Biochemist: The target is an Lsr2 family protein from Corynebacterium: MARKEITQYFDDIDSTPLEEDQVRVVHFSYGKNDYTIDLSEENARRFDEVIRPYIENARKRVTPTQGTRRSTGQTRNSRAREIRQWALDQGKNVSTRGKIPADIIEAYNLAHS

The starting minibinder is: SFYSYDVDEEELEYWDEEDLEDMIRELEQNLRNWQNALRMLQQQLPRRDPFYFIIYMILMGDIEAIQYNLRVYRRVRRRVRRRRRHHH

Predicted complex (target, then binder):
Amino acid sequence: MARKEITQYFDDIDSTPLEEDQVRVVHFSYGKNDYTIDLSEENARRFDEVIRPYIENARKRVTPTQGTRRSTGQTRNSRAREIRQWALDQGKNVSTRGKIPADIIEAYNLAHS
Amino acid sequence: SFYSYDVDEEELEYWDEEDLEDMIRELEQNLRNWQNALRMLQQQLPRRDPFYFIIYMILMGDIEAIQYNLRVYRRVRRRVRRRRRHHH
């Protein structure tokens, strides 16, 4: 009979063997390194409960509604406004607010050396 | 992880100075909030809890990312302000 390869997963906290569909993966970064840990559903639920108070307290002191801070449709950066107007005059597709695409910035800079 | 090192400094040069200042203010408040969360962890969760170091690393990782973002945003704000003073 043919050989079968099996990948065995384990909970990284208590070494409990896990089926593939029982693994919950937590990703986080620290410094220049990325980390993952594999948790059982039980340990993932406990992790969420333990970490929740610290995260929720931090979030409560930040802006509850980030997207409504100020009226949209106004850009106060005169350089960004200048570039958008130039791009519109050239017939290019550019948004009226937010990030200006890098190719439009490059074209503007080349035209205005 | 709520914060990344994925900030594009060249793109920020085209932001409104007021938008840069608003973001800096937000990052400063977020830094205080996360530092407070770290202090709560250190005071309230037993060191022998199996999740202590993982949560500590998560909070510290976000603090460091916020600090990196602040350095970038502040550097760009300085350049934007300097350009406004050289308007000839």
């Amino acid at each position: 009979m043919a050989r079968k390869e099996i990948t065995q997963y384990f909970d990284d906290i208590d070494s409990t063997p896990l089926e593939e569909d029982q693994v919950r993966v937590v990703h986080f970064s620290y410094g220049k390194n990325d980390y993952t840990i594999d948790l059982s559903e039980e340990n993932a639920r406990r992790f969420d409960e333990v970490i929740r108070p610290y995260i929720e307290n931090a979030r409560k002191r930040v802006t509850p509604t980030q997207g409504t801070r100020r009226s949209t449709g106004q850009t106060r950066n005169s350089r960004a406004r200048e570039i958008r107007q130039w791009a519109l005059d050239q017939g290019k597709n550019v948004s009226t607010r937010g990030k200006i695409p890098a190719d439009i910035i490059e074209a503007y800079n080349l035209a205005h050396s | 992880s709520f914060y990344s090192y994925d900030v594009d400094e060249e793109e920020l040069e085209y932001w409104d100075e007021e938008d840069l200042e608003d973001m800096i203010r937000e990052l400063e408040q977020n830094l205080r909030n996360w530092q407070n969360a770290l202090r709560m962890l250190q005071q309230q969760l037993p060191r022998r809890d199996p999740f202590y170091f993982i949560i500590y690393m998560i909070l510290m990782g976000d603090i460091e990312a916020i600090q990196y973002n602040l350095r970038v945003y502040r550097r760009v704000r300085r350049r934007v302000r300097r350009r406004r003073r050289h308007h000839h």

Structural biologist: Each effect I describe rests on a structure prediction model's score for the interface, so structures and outcomes alike are computed, not measured.

Biochemist: What do the binder replacements E26->R and F51->R do in the first round?

Structural biologist: The pair is far inferior by the score, so the starting design remains our baseline. Binder E26 has no stable target contact, while F51, in helix 3, rests against target I13, N43, R46 and F47. The variant cannot be placed reliably on the target. Arginine probably suits that largely hydrophobic patch poorly, but either replacement could be responsible.

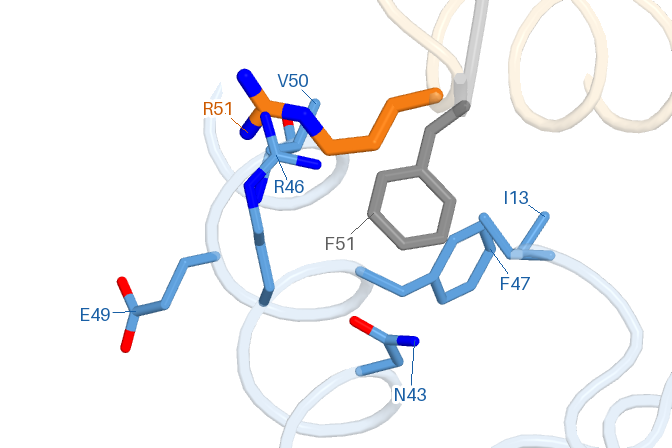
F51->R overlaid on the baseline pose near target I13, N43, R46 and F47, with the old side chain gray, the new one orange and target residues blue. Each close-up shows one of several predicted models, with close polar atoms joined by dashes; the description keeps to bonds found in a majority of the models.

Biochemist: What about G61->L in the binder's helix 3?

Structural biologist: It is inferior by a wide margin. Glycine only grazes target S29 and Y30, and with leucine no dependable arrangement emerges. I infer that the helix passes too close to the target's strand for a bulky side chain.

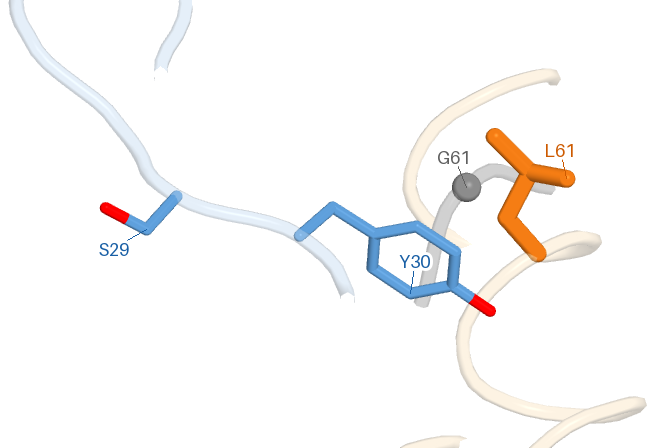
G61->L beside target S29 and Y30.

Biochemist: And I55->V with M57->L, in the same helix?

Structural biologist: The score is about level, so the baseline stands. Binder position 55 keeps target I51 and trades V50 for F47. Position 57 keeps target F28 and Y30 but loses Y35, while binder I54 gains target I13. These modest hydrophobic changes seem to redistribute the packing without improving it.

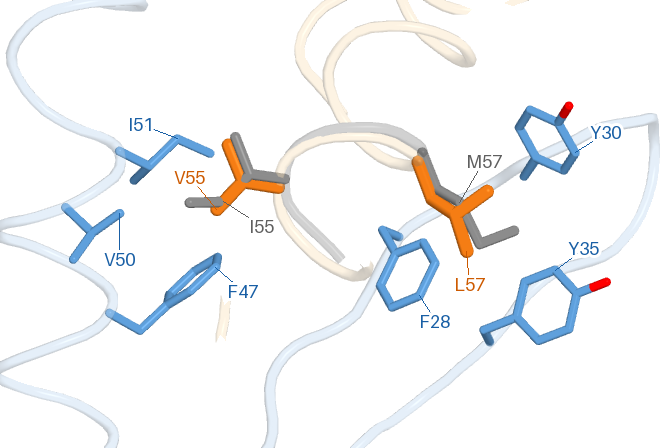
I55->V and M57->L among target F28, Y30, Y35, F47, V50 and I51.

Biochemist: How does I58->E fare?

Structural biologist: By the score, it is greatly inferior. This helix 3 isoleucine nestles against target F28, F47 and I51, and glutamate leaves the binder without a credible placement. Burying a charge among those nonpolar side chains would probably cost it its water with no compensating partner.

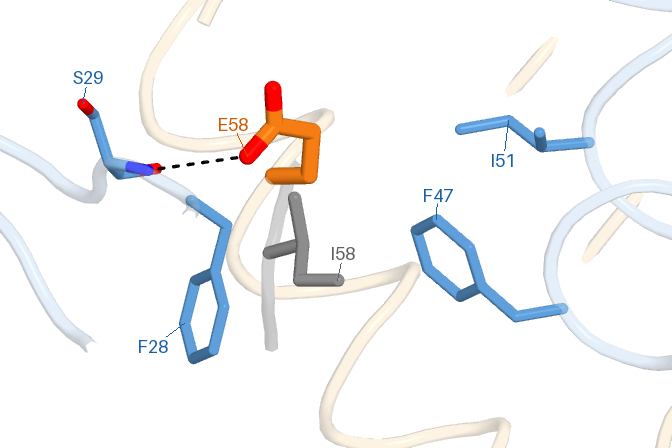
I58->E with target F28, F47 and I51.

Biochemist: What happens with F53->M?

Structural biologist: That design is superior by the score and becomes the baseline. Neither side chain at this helix 3 position touches the target consistently, although nearby binder F51 gains target V50. The benefit may be indirect, through a small adjustment of the helix.

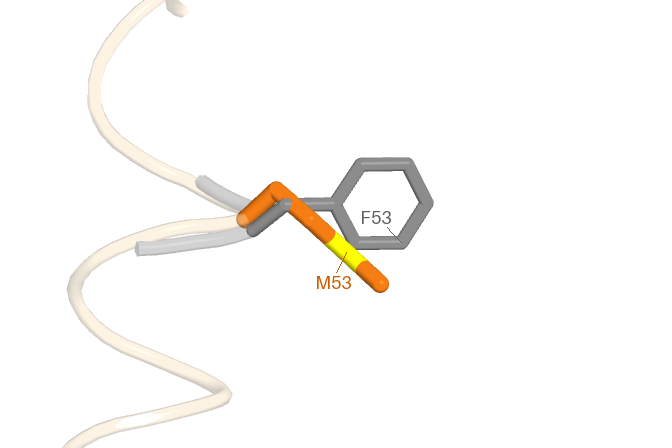
F53->M, with no target residue close enough to draw.

Biochemist: How does Y14->V in helix 1 compare with that baseline?

Structural biologist: It comes out inferior. Tyrosine lies against target I105; valine keeps that contact and adds target A80, but binder F51 loses target V50. The broad aromatic ring may cover this surface better, though the contacts do not settle the cause.

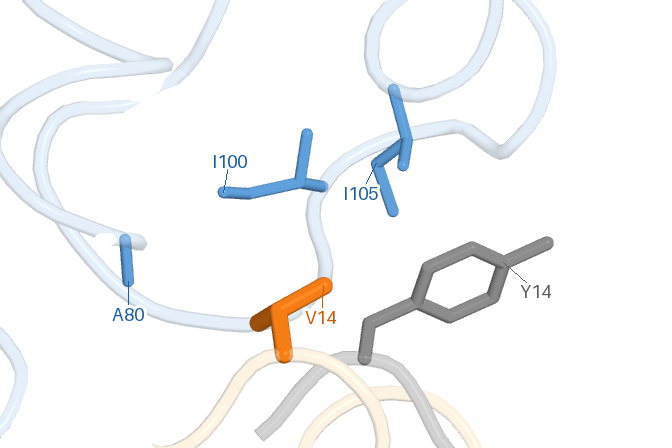
Y14->V near target A80, I100 and I105.

Biochemist: What does I58->V do?

Structural biologist: The result is far inferior by the score. Where isoleucine meets target F28, F47 and I51, valine yields no trustworthy complex. Valine is nonpolar and only one carbon smaller, so, taken with the glutamate result, this suggests the site needs to be filled as well as kept hydrophobic.

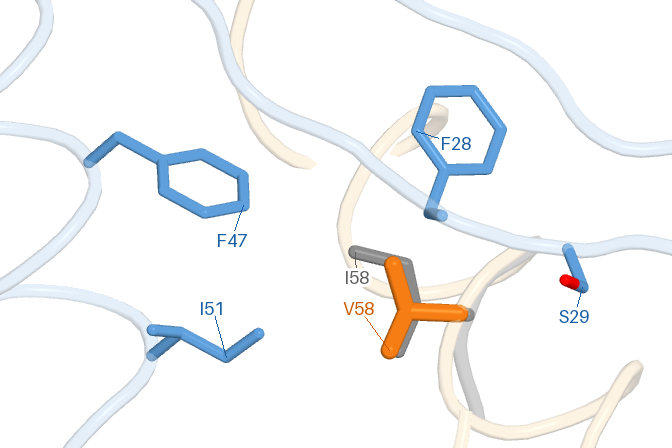
I58->V with target F28, F47 and I51.

Biochemist: And M60->L in helix 3?

Structural biologist: It roughly ties with the baseline and is not kept. The binder shifts on the target, yet leucine leans on target Y30 as methionine does. Either hydrophobic side chain appears adequate against that ring.

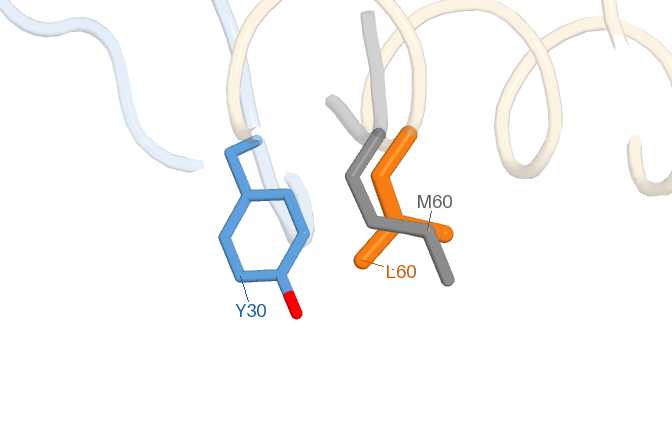
M60->L beside target Y30.

Biochemist: What comes of combining L59->R and G61->S?

Structural biologist: Together they score as far inferior. In the baseline, binder L59 brushes target Y54 and I55, and binder G61 brushes target S29 and Y30. The variant's position is unresolved. Charge beside a hydrophobic surface or crowding at the strand could explain it, but this round cannot separate them.

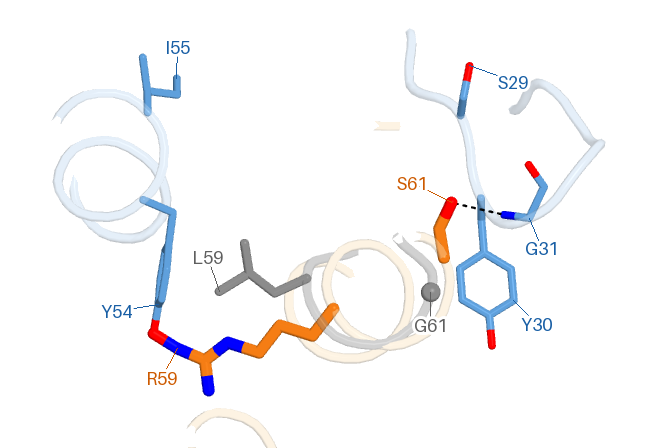
L59->R and G61->S near target S29, Y30, Y54 and I55.

Biochemist: How about E11->R in helix 1 with A37->I in helix 2?

Structural biologist: That pair is inferior by a large margin. Binder E11 has no lasting contact in the baseline, while A37 sits against target Y54. With both replaced, no reliable pose is found. Isoleucine might crowd the tyrosine, or arginine might be repelled by nearby target K99; neither effect is isolated.

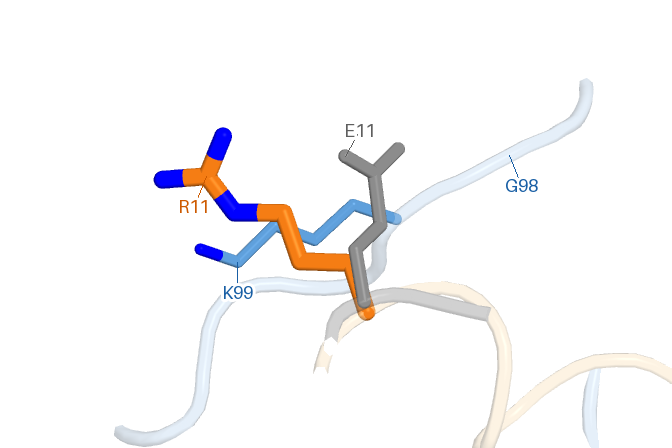
E11->R overlaid on the baseline pose near target G98 and K99.

Biochemist: What does E26->K in helix 2 do alone?

Structural biologist: The score marks it far inferior. Glutamate has no regular partner, yet lysine leaves the placement uncertain, so direct contacts do not explain this. Repulsion from nearby target R69 is one possibility. It also warns against blaming the first round entirely on F51->R, since that variant reverses this charge too.

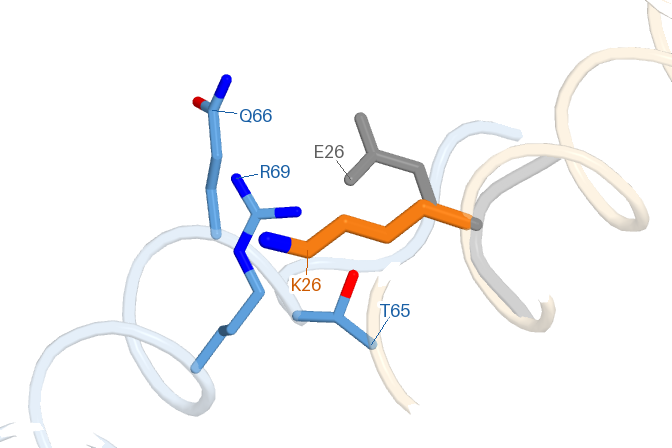
E26->K overlaid on the baseline pose near target T65, Q66 and R69.

Biochemist: And G61->S by itself?

Structural biologist: It is inferior, though less severely than with L59->R, which suggests the arginine adds harm of its own. Where glycine hardly makes contact, serine hydrogen bonds to the backbone of target S29 and meets Y30. Binder Y14 also gains target I83. However, binder S1 loses its own bond to that S29 backbone, and F51 loses target V50. A new hydrogen bond need not be a net gain.

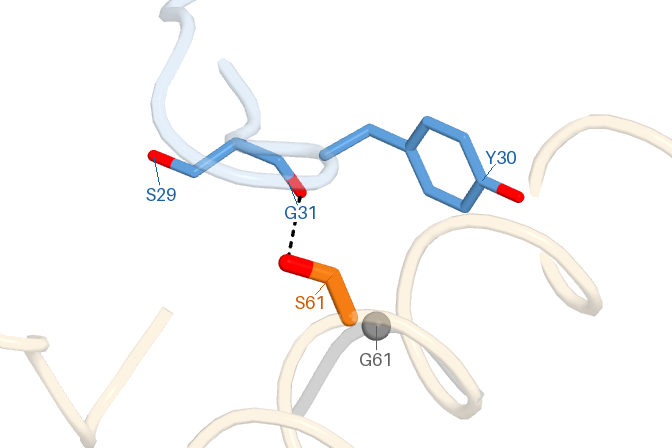
G61->S beside target S29, Y30 and G31.

Biochemist: What is the effect of D8->W, in a binder loop?

Structural biologist: The score is essentially unchanged, so aspartate stays. Tryptophan lies against target K99, which aspartate only skims, and binder D22 gains a salt bridge with target R69. The added contacts bring no evident predicted benefit.

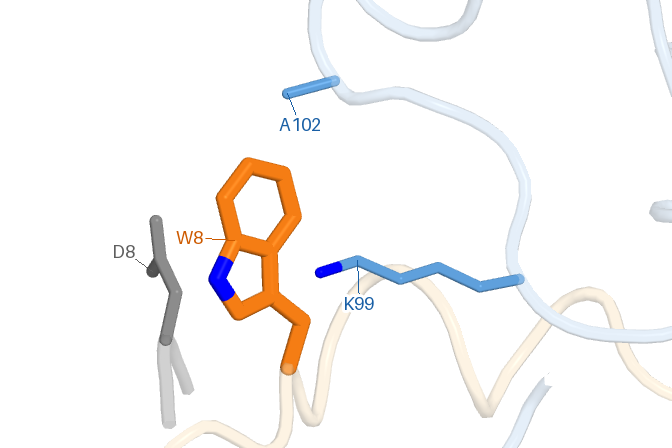
D8->W near target K99 and A102.

Biochemist: How do Q29->W and N33->F in helix 2 fare?

Structural biologist: They are inferior to the baseline. Tryptophan reaches target R61, where glutamine has no consistent contact. Phenylalanine keeps target A58 and adds N57, but cannot make asparagine's hydrogen bond to the A58 backbone. The binder also shifts, and its F51 loses target V50. The larger rings may disturb the fit, though I cannot single out either.

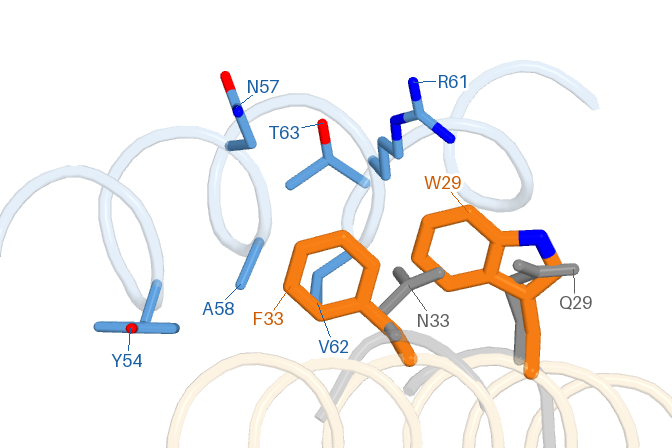
Q29->W and N33->F near target N57, A58 and R61.

Biochemist: What about the binder's I55->M?

Structural biologist: It proves far inferior by the score. Isoleucine contacts target F47, V50 and I51, whereas methionine gives no convincing pose. Since valine is tolerated here alongside M57->L, the site may prefer a compact, beta-branched side chain to a long, flexible one.

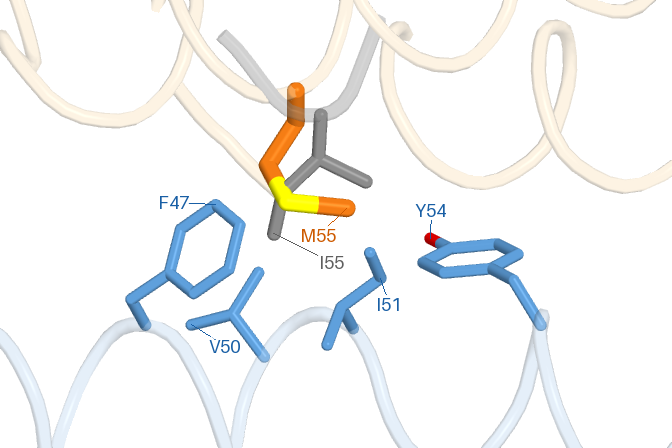
I55->M among target F47, V50, I51 and Y54.

Biochemist: And D49->H, in the loop before helix 3?

Structural biologist: The score rates it superior, and it joins F53->M in the baseline. Aspartate has no persistent contact at this stage, while histidine settles against target V50. The pose moves, and binder E64 gains a hydrogen bond to the backbone of target G31. A mostly neutral ring plausibly suits a valine neighbor better than a carboxylate does.

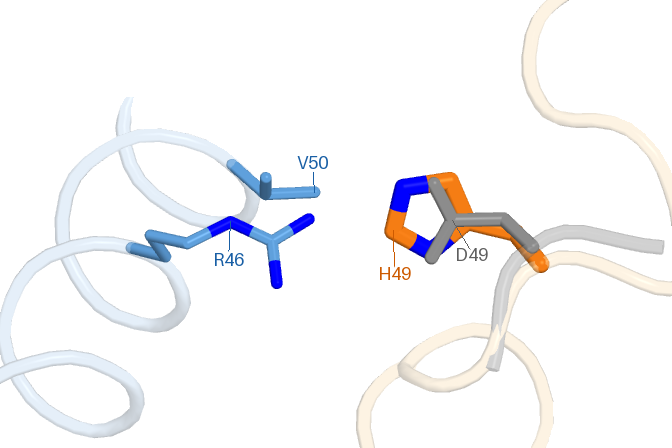
D49->H beside target R46 and V50.

Biochemist: What happens with D62->N and V76->A in helix 3?

Structural biologist: This variant is superior by the score, and both replacements carry forward. Neither position holds a steady target contact before or after. Elsewhere, binder D19 gains a salt bridge with target R76, and L59 settles onto target Y54. Binder S1 and N33 lose their hydrogen bonds to the backbones of target S29 and A58, respectively. The benefit looks indirect, and neither replacement can take sole credit.

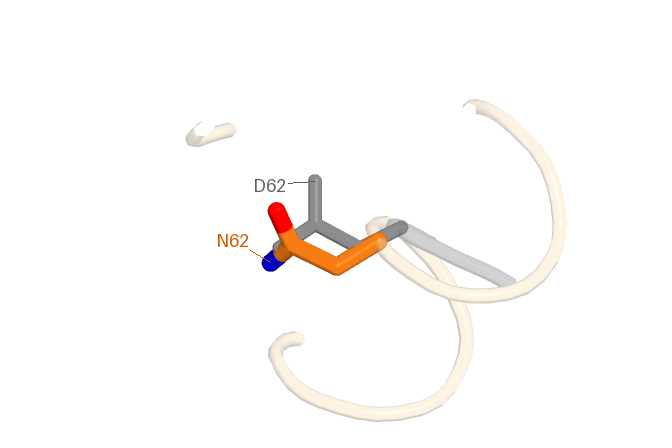
D62->N, with no target residue near enough to show.

Biochemist: How does M40->Q in helix 2 compare?

Structural biologist: It scores about the same, leaving the baseline in place. Both side chains lie against target Y54, and glutamine turns methionine's packing against target N57 into a hydrogen bond. That appears to be an even exchange.

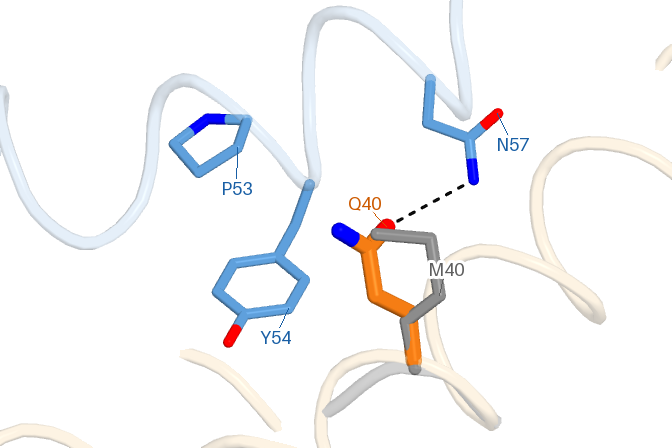
M40->Q near target P53, Y54 and N57.

Biochemist: Which design is best overall?

Structural biologist: The one carrying D49->H, F53->M, D62->N and V76->A. It is far superior to the start by the score, and its interface is confidently predicted. Its sequence is: SFYSYDVDEEELEYWDEEDLEDMIRELEQNLRNWQNALRMLQQQLPRRHPFYMIIYMILMGNIEAIQYNLRVYRRARRRVRRRRRHHH

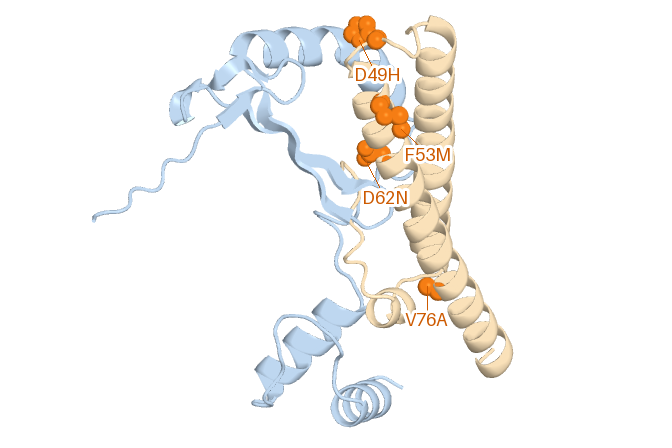
The whole final complex, with the target pale blue, the binder pale orange and side chains that differ from the start as orange spheres.

Biochemist: So what does this target want from a binder?

Structural biologist: The predictions favor a closely fitted hydrophobic face on helix 3. Binder F51, I54, I55 and I58 cover the patch around target F28, F47, V50 and I51, while M57 and M60 meet target Y30. Shape seems to matter most at 58, which favors isoleucine, and 55, which favors beta branching. Leucine is tolerated at 60, and at 57 alongside valine at 55. Glycine is preferred at 61, and histidine over aspartate at 49.

On helix 2, binder W34, A37, M40 and L41 cover target Y54, I55, N57 and A58, with glutamine also acceptable at 40. Further out, binder Y14 lays its ring against target R79, I83 and I105. Binder N33 and E64 hydrogen bond to the target backbone, and acidic E10 and D19 pair with target K99 and R76.

The predictions argue against charge or a smaller side chain at binder position 58, methionine at 55, added bulk at 61, valine at 14, and positive charge at 26 and probably 59. They favor preserving the hydrophobic core and seeking gains around it, since every retained replacement falls at a position with no stable target contact in the preceding baseline.